Student: What are the target and the starting antibody?

Tutor: The target is a NifU N-terminal domain-containing protein from Sporolactobacillus, possibly just one domain of it: MRMKMQHTPNPNAMKFTAEHPIFSERVEIFKNSHTDSPLLKHLIELKGIDSLFGYKDFLTICKVPEAAWENLLPLIENEFDHFQQ

The starting binder is an antibody Fv: VH: QVQLVQSGAEVKKPGSSVKVSCKASGGTLSNYIVSWVRQAPGQGLEWMGGIDPDLGTTNYAQKFQGRVTITADESTSTAYMELSSLRSEDTAVYYCARGDPIEFRYISLGYGDEVIWGQGTTVTVSS VL: QSALTQPASVSASPGQSITISCTGTSSDVGRFDYVSWYQQHPGKAPKLLIFDVSNRPSGVSHRFSGSKSGNTASLTISGLQAEDEADYYCSSDSISEGYVFGTGTKVTVL

Modelled complex:
């Protein structure tokens, strides 16, 4: 799935926008949340990810403050690429 | 068609408080954030703060921190802004606005193509 | 709190084009692609014209266009009409200020 990355005013949150709507309602995923979405499950299980916020055509991924985006982004992009298959 | 309908004009004395309401008519506040913006006579727009009614999360502009309280009642689709310790400089039109959230913790005016505004509420502070 | 800088007024004849500048800093306009433009007629609430720098909501005339370069955003109104006479405000998220509006521009149609 192709996603456009945008910075948010929160340095621990990164917004990823799809080419089409992916959520009909707000989706809120925390580390202990249950989800039937393989994409969201794989993302929330990445070390350093705190929470996920899905709305309309975008997914905002929130990391813990001590994690670094340069380490997380390749893993996140791999998960998006996996679901395009 | 959704509209934001605000409460009527208020005349207040210095040192008192005012509470303005903002009701979503023909729609809902769920899945949106609600912000408050004021405009003093002949002046520009000034963001005061906002709320995510689903989460109860608020964010206030530093200038208003400690004087403004923003709340929401989802059962009535109504948001509220209360400004305390009023001064003559608080004389303004107060607007609510509804827009898309971006994440849990950050509240601004609102994002996306569905930003709409209430009609405004005039608050006059005079002795 | 700093406001984004706009010209106080701009005037032109019907059919002409105008451009309104909105100058911020690397902490707001220069950092985020969340610049919006609002139109406000006298005695009325603001109305969204442009979001995310250049996107028009449904129902907004194609005569309105937005762009950004560096720390400056711009709103262009082409084919100026009498009903375009209003105040125009830009806005942006800000790292240091939360959310900020521009100083406002009064457009007069001659």
């Amino acid at each position: 799935m192709r996603m456009k990355m945008q910075h948010t005013p929160n340095p621990n949150a990164m917004k990823f926008t799809a080419e089409h709507p992916i959520f009909s309602e707000r989706v809120e995923i925390f580390k202990n949340s249950h989800t039937d979405s393989p994409l969201l499950k794989h993302l929330i299980e990445l070390k350093g990810i705190d929470s996920l916020f899905g709305y309309k055509d975008f997914l905002t991924i929130c990391k813990v403050p001590e994690a670094a985006w340069e380490n997380l982004l390749p893993l996140i992009e791999n998960e998006f690429d996996h679901f395009q298959q | 068609q959704v509209q934001l309908v605000q409460s009527g004009a208020e005349v207040k004395k210095p040192g008192s408080s005012v509470k303005v309401s903002c009701k979503a008519s023909g729609g809902t506040l769920s899945n949106y954030i609600v912000s408050w913006v004021r405009q003093a006579p002949g002046q520009g727009l000034e963001w005061m703060g906002g709320i995510d009614p689903d989460l109860g999360t608020t964010n206030y502009a530093q200038k208003f921190q400690g004087r403004v309280t923003i709340t929401a009642d989802e059962s009535t689709s109504t948001a509220y802004m209360e400004l305390s310790s009023l001064r003559s400089e608080d004389t303004a039109v107060y607007y609510c606005a509804r827009g898309d959230p971006i994440e849990f913790r950050y509240i601004s005016l609102g994002y996306g193509d569905e930003v709409i505004w209430g009609q405004g509420t005039t608050v006059t502070v005079s002795s | 709190q700093s406001a984004l800088t706009q010209p106080a007024s701009v005037s032109a004849s019907p059919g002409q084009s105008i451009t309104i500048s909105c100058t911020g800093t690397s902490s707001d306009v220069g950092r985020f692609d969340y610049v919006s433009w609002y139109q406000q007629h006298p005695g009325k609430a603001p109305k969204l014209l442009i979001f995310d720098v250049s996107n028009r909501p449904s129902g907004v005339s194609h005569r309105f266009s937005g762009s950004k370069s560096g720390n400056t955003a711009s709103l262009t109104i082409s084919g100026l009409q009498a009903e375009d006479e209003a105040d125009y405000y830009c806005s942006s998220d800000s790292i240091s200020e939360g959310y900020v509006f521009g100083t406002g521009t009064k457009v007069t149609v001659l």

Numbering is sequential along each chain. All structures and outcomes here are model predictions, untested by experiment.

Student: Where does the antibody sit?

Tutor: Its CDR-H3 lies across the target's strands, around Phe53, Tyr55 and Thr60. Acidic heavy-chain residues pair with target Arg26 and Lys56, while the light chain meets the loop at target Thr8 and Pro9.

Student: What does heavy-chain Arg105Tyr do in CDR-H3?

Tutor: Predicted affinity stays about level. The arginine only grazes target Asp50 and Ser51, while the tyrosine rests against target Cys62. That contact brings no clear gain, so the starting antibody remains the working design.

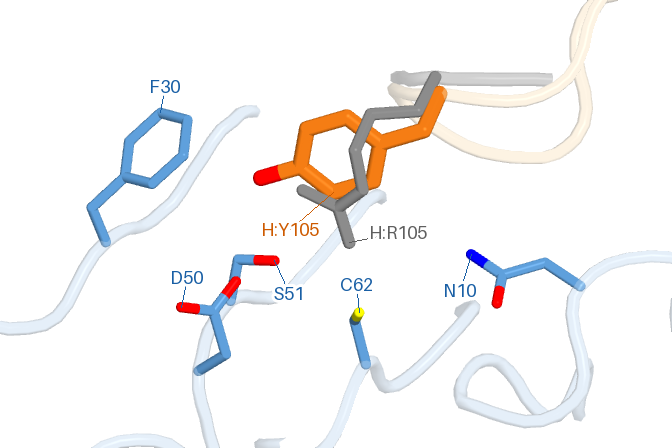
Heavy-chain Arg105Tyr near target Asp50, Ser51 and Cys62, with the old side chain gray, the new one orange and target residues blue. Dashes in these pictures mark polar contacts in a single prediction; the description keeps to bonds found in a majority of the models.

Student: And heavy-chain Tyr111Gly, in the same loop?

Tutor: Predicted affinity falls sharply, and the model finds no reliable pose. The tyrosine's faint contact with target Pro9 hardly explains this. Perhaps its ring supports the loop, which glycine would loosen.

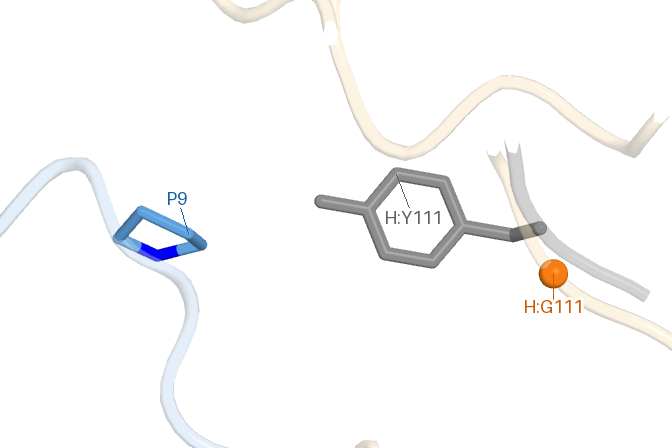
Heavy-chain Tyr111Gly beside target Pro9.

Student: What about heavy-chain Asp100Gly?

Tutor: It scores far below the working design, with its placement uncertain. This CDR-H3 aspartate lies against target Tyr55 and forms a salt bridge with target Lys56. Glycine has neither the charge nor the side chain for that.

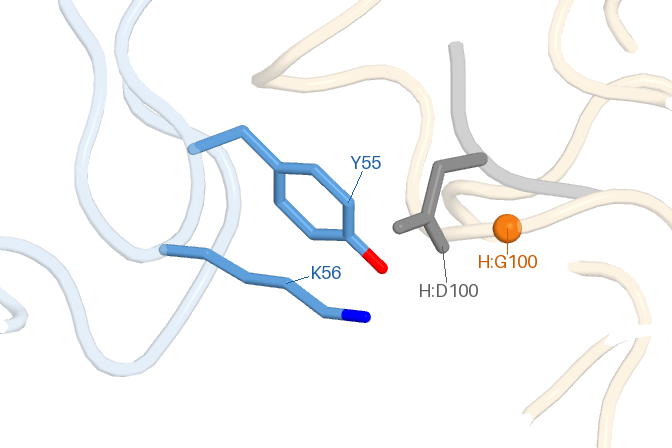
Heavy-chain Asp100Gly laid onto the working design's pose, with target Tyr55 and Lys56.

Student: How does heavy-chain Leu55Tyr fare in CDR-H2?

Tutor: It is less likely to bind, by the model, and has no dependable pose. Leucine just brushes target Arg26 and Glu28, and a larger ring may fit poorly there.

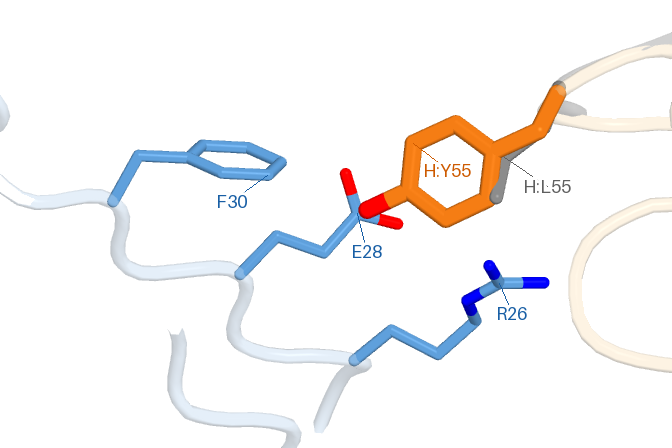
Heavy-chain Leu55Tyr laid onto the working design's pose, with target Arg26, Glu28 and Phe30.

Student: What happens with heavy-chain Pro101Asp?

Tutor: Predicted affinity falls steeply, and no convincing pose emerges. This CDR-H3 proline sits against target Phe53 and Tyr55, an aromatic surface that probably offers a charged group little in return for shedding water.

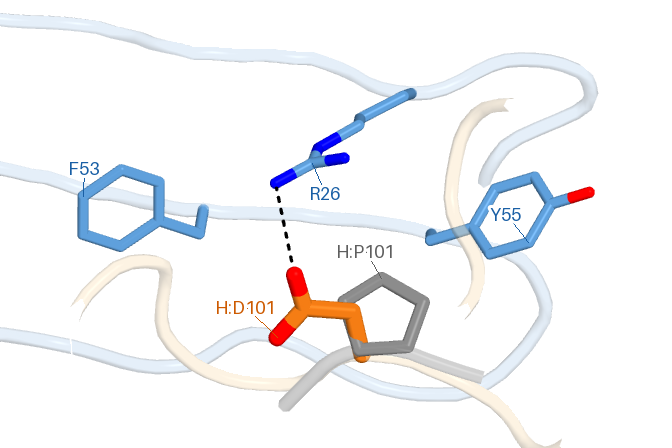
Heavy-chain Pro101Asp near target Arg26, Phe53 and Tyr55.

Student: And heavy-chain Leu55Asp?

Tutor: This design scores far below the working design and cannot be placed with confidence. Aspartate might pair with target Arg26, but target Glu28 and heavy-chain Asp52 and Asp54 are nearby, so repulsion may dominate. Since tyrosine also loses, the spot may prefer a moderate nonpolar side chain.

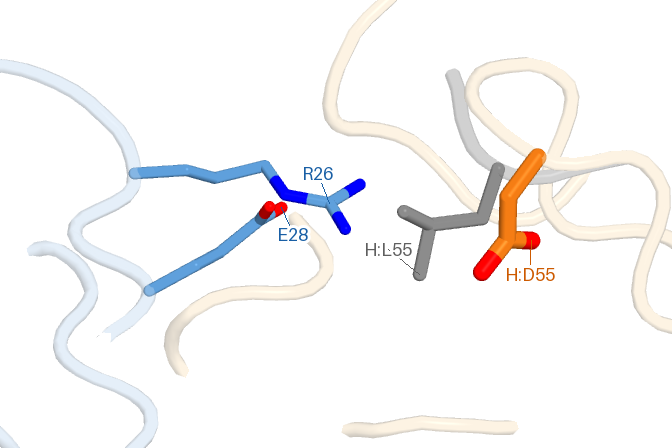
Heavy-chain Leu55Asp laid onto the working design's pose, with target Arg26 and Glu28.

Student: What does heavy-chain Phe104Ile do?

Tutor: Predicted affinity rises, and this becomes the working design. In CDR-H3, phenylalanine contacts target Glu28, Phe30, Ser51, Leu52 and Phe53. Isoleucine gives up Ser51 and Leu52 but keeps the rest. A smaller hydrophobic group may settle more comfortably by the target's rings, despite touching less.

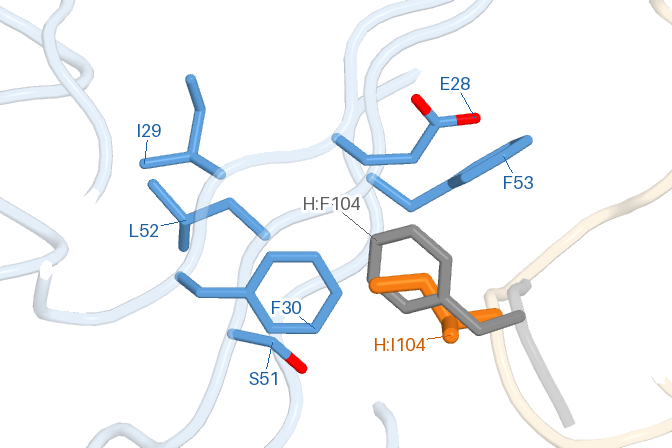
Heavy-chain Phe104Ile with target Glu28, Phe30, Ser51, Leu52 and Phe53.

Student: What about heavy-chain Ile102Pro?

Tutor: By the model, it is far less likely to bind, and its pose is unresolved. This CDR-H3 isoleucine nestles against target Thr8, Lys15 and Phe58, and its backbone hydrogen-bonds to target Thr60. Proline lacks an amide hydrogen and restricts the backbone, so it could disrupt both bond and packing.

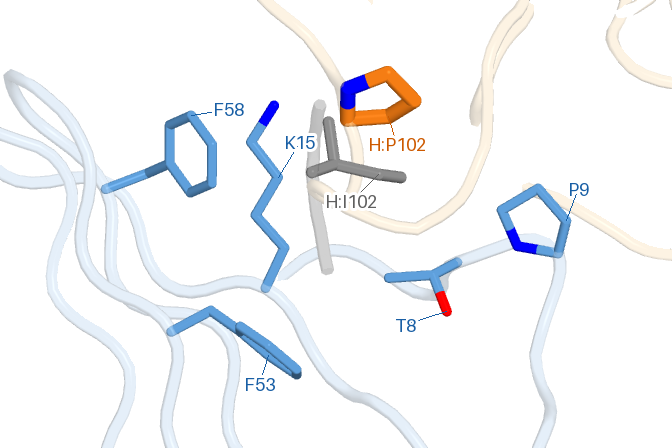
Heavy-chain Ile102Pro with target Thr8, Lys15 and Phe58.

Student: How does light-chain Tyr34Met fare in CDR-L1?

Tutor: It scores about level with the working design, which stays. Tyrosine skims target Gln6 through Pro9 and Lys15, and methionine skims only His7 and Lys15. Such light contacts seem to contribute little.

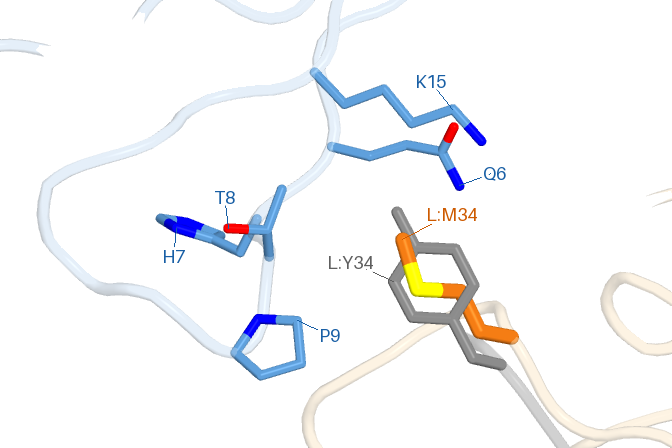
Light-chain Tyr34Met near target Gln6, His7, Thr8, Pro9 and Lys15.

Student: And next door, light-chain Asp33Glu?

Tutor: Predicted affinity hardly moves, so it is not kept. Both acids only just reach target Gln6. Light-chain Tyr34 gains a hydrogen bond to the backbone of target His7, without evident benefit.

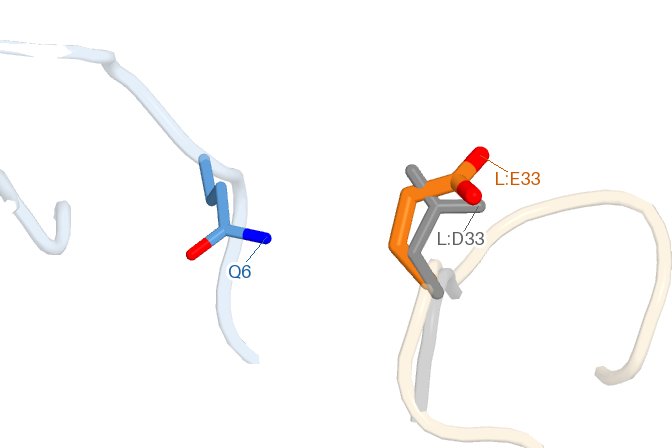
Light-chain Asp33Glu beside target Gln6.

Student: What does heavy-chain Arg105Tyr do with Ile104 in place?

Tutor: Predicted affinity rises, and the replacement joins the working design. Here arginine has a salt bridge to target Asp50 and a hydrogen bond to target Ser51. Tyrosine instead hydrogen-bonds to Asp50 and leans on target Cys62. Heavy-chain Leu55 and Glu103 gain contact with target Glu28 and Ala13 respectively, while heavy-chain Asn31 loses its packing against target Tyr55. The replacement was neutral beside Phe104, so isoleucine may let the ring sit better.

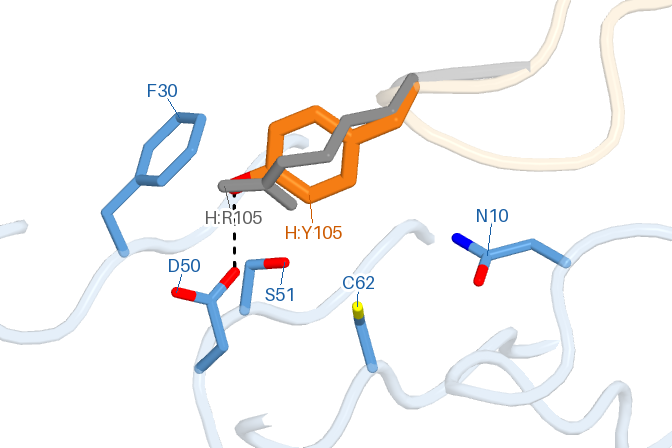
Heavy-chain Arg105Tyr with target Asp50, Ser51 and Cys62.

Student: What about heavy-chain Pro101Val?

Tutor: It scores far below the working design. Valine keeps target Phe53 but loses target Tyr55. Heavy-chain Asn31 regains packing against Tyr55, yet both it and heavy-chain Asp100 lose hydrogen bonds to that residue, and heavy-chain Leu55 leaves target Glu28. Being nonpolar is apparently not enough here.

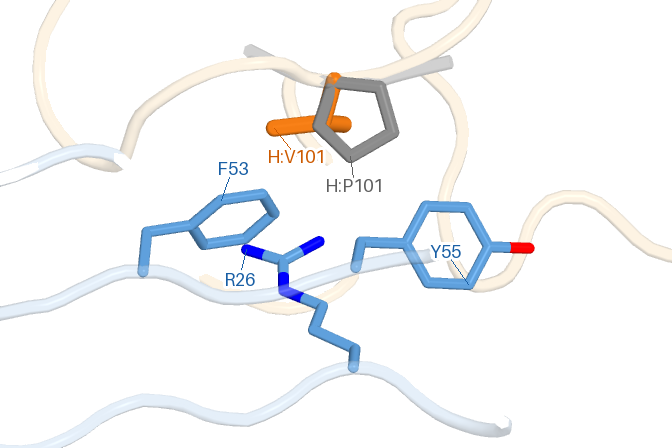
Heavy-chain Pro101Val near target Arg26, Phe53 and Tyr55.

Student: And heavy-chain Pro101Phe?

Tutor: This design is more likely to bind, by the model, and becomes the working design. Like valine, phenylalanine keeps target Phe53 and loses Tyr55, so that loss alone cannot explain valine's result. A broad ring may cover Phe53 better than valine or aspartate can.

The surroundings shift too. Heavy-chain Asn31 moves its backbone hydrogen bond from target Tyr55 to Arg26, which loses its salt bridge with heavy-chain Asp52 and its packing with heavy-chain Asp54. Heavy-chain Asp113 gains a salt bridge to target Lys56, and light-chain Tyr34 settles against target Lys15.

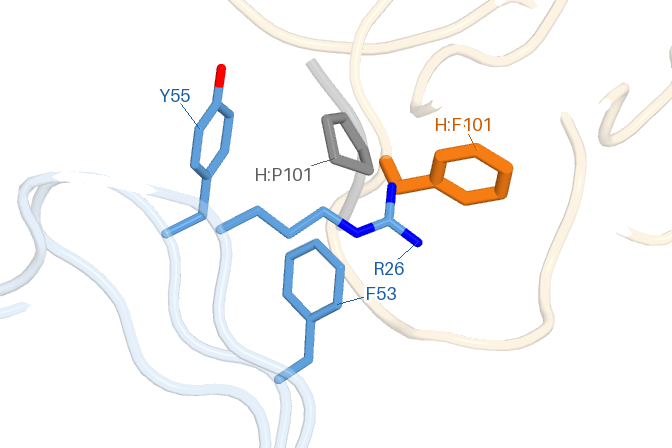
Heavy-chain Pro101Phe near target Arg26, Phe53 and Tyr55.

Student: How does heavy-chain Asp100Arg fare?

Tutor: Predicted affinity falls a long way. Arginine touches and hydrogen-bonds to target Tyr55, but puts a positive charge by target Lys56 in place of aspartate's salt bridge. Heavy-chain Glu114 takes over from Asp113 in pairing with that lysine, and light-chain Phe32 loses target His7. Together with the glycine result, this suggests the negative charge matters.

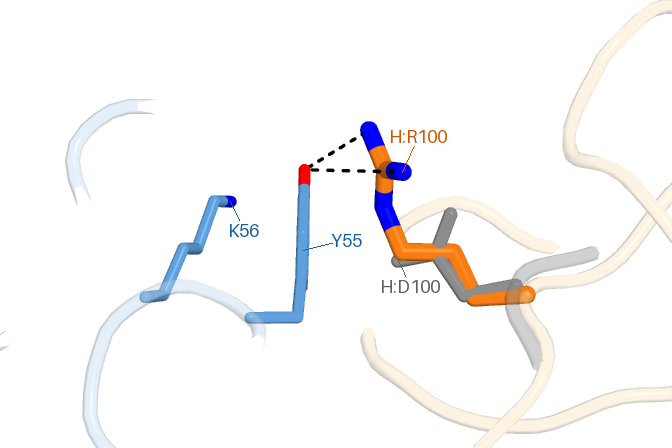
Heavy-chain Asp100Arg with target Tyr55 and Lys56.

Student: What happens with heavy-chain Asp113Gly?

Tutor: It scores far below the working design, without a trustworthy pose. Glycine removes this CDR-H3 residue's salt bridge to target Lys56 and may also slacken the loop.

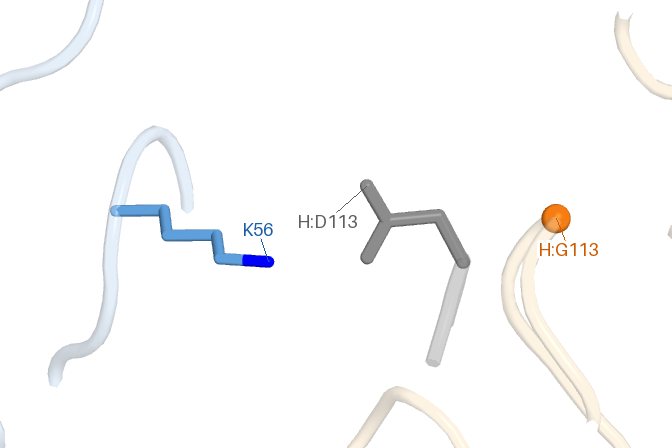
Heavy-chain Asp113Gly beside target Lys56.

Student: And light-chain Glu97Gly in CDR-L3?

Tutor: Predicted affinity is essentially unchanged, and the working design stays. Neither residue makes lasting contact with the target. Light-chain Arg31 comes to rest against target His7, to no clear advantage.

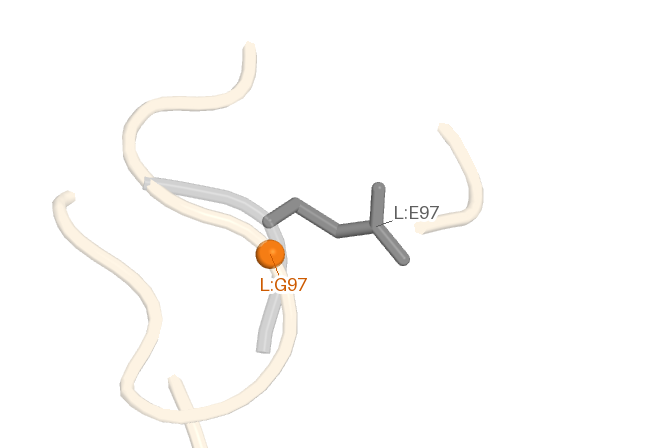
Light-chain Glu97Gly, with no target residue close enough to be drawn.

Student: What about light-chain Asp93Ser?

Tutor: The model finds it much less likely to bind and cannot settle on a pose. This CDR-L3 aspartate lies against target Pro9, with no salt bridge to the target. That contact does not readily explain so large a loss; the aspartate may help organize neighboring loops.

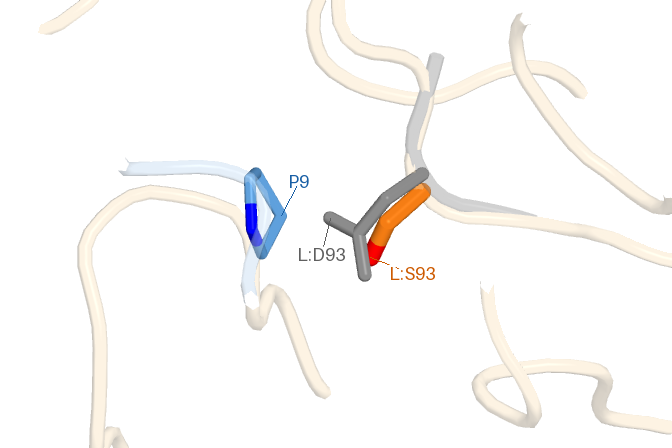
Light-chain Asp93Ser laid onto the working design's pose, with target Pro9.

Student: Which design comes out best?

Tutor: The one with heavy-chain Pro101Phe + Phe104Ile + Arg105Tyr. It scores far above the start, with a confidently predicted interface: VH: QVQLVQSGAEVKKPGSSVKVSCKASGGTLSNYIVSWVRQAPGQGLEWMGGIDPDLGTTNYAQKFQGRVTITADESTSTAYMELSSLRSEDTAVYYCARGDFIEIYYISLGYGDEVIWGQGTTVTVSS VL: QSALTQPASVSASPGQSITISCTGTSSDVGRFDYVSWYQQHPGKAPKLLIFDVSNRPSGVSHRFSGSKSGNTASLTISGLQAEDEADYYCSSDSISEGYVFGTGTKVTVL

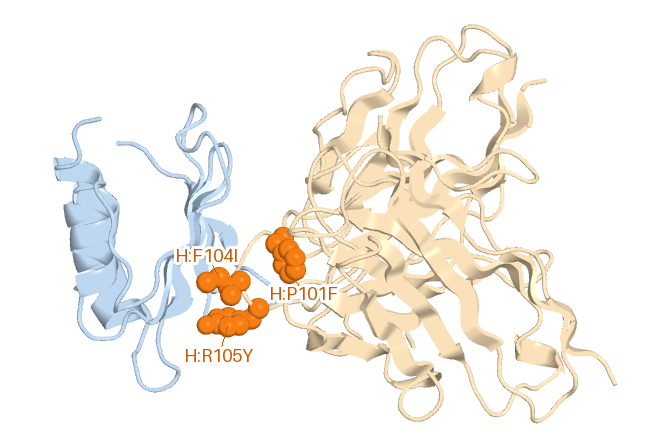
The final complex, with the target pale blue, the binder pale orange and the side chains that differ from the start as orange spheres.

Student: So what does this target want from a binder?

Tutor: The predictions favor an interface carried by CDR-H3. On the heavy chain, they favor an aromatic ring at 101 against target Phe53, a compact hydrophobic residue at 104 by target Phe30 and Phe53, and, alongside it, tyrosine at 105 reaching target Asp50 and Cys62. Heavy-chain Ile102 should keep its packing and its backbone bond to target Thr60, and heavy-chain 100 and 113 should stay acidic for target Lys56.

They also favor keeping heavy-chain Leu55 and Tyr111 and light-chain Asp93, despite modest contacts, whereas light-chain 33, 34 and 97 tolerate the replacements tried. On the heavy chain, they disfavor positive charge at 100, aspartate or valine at 101, proline at 102, tyrosine or aspartate at 55, and glycine at 100, 111 or 113.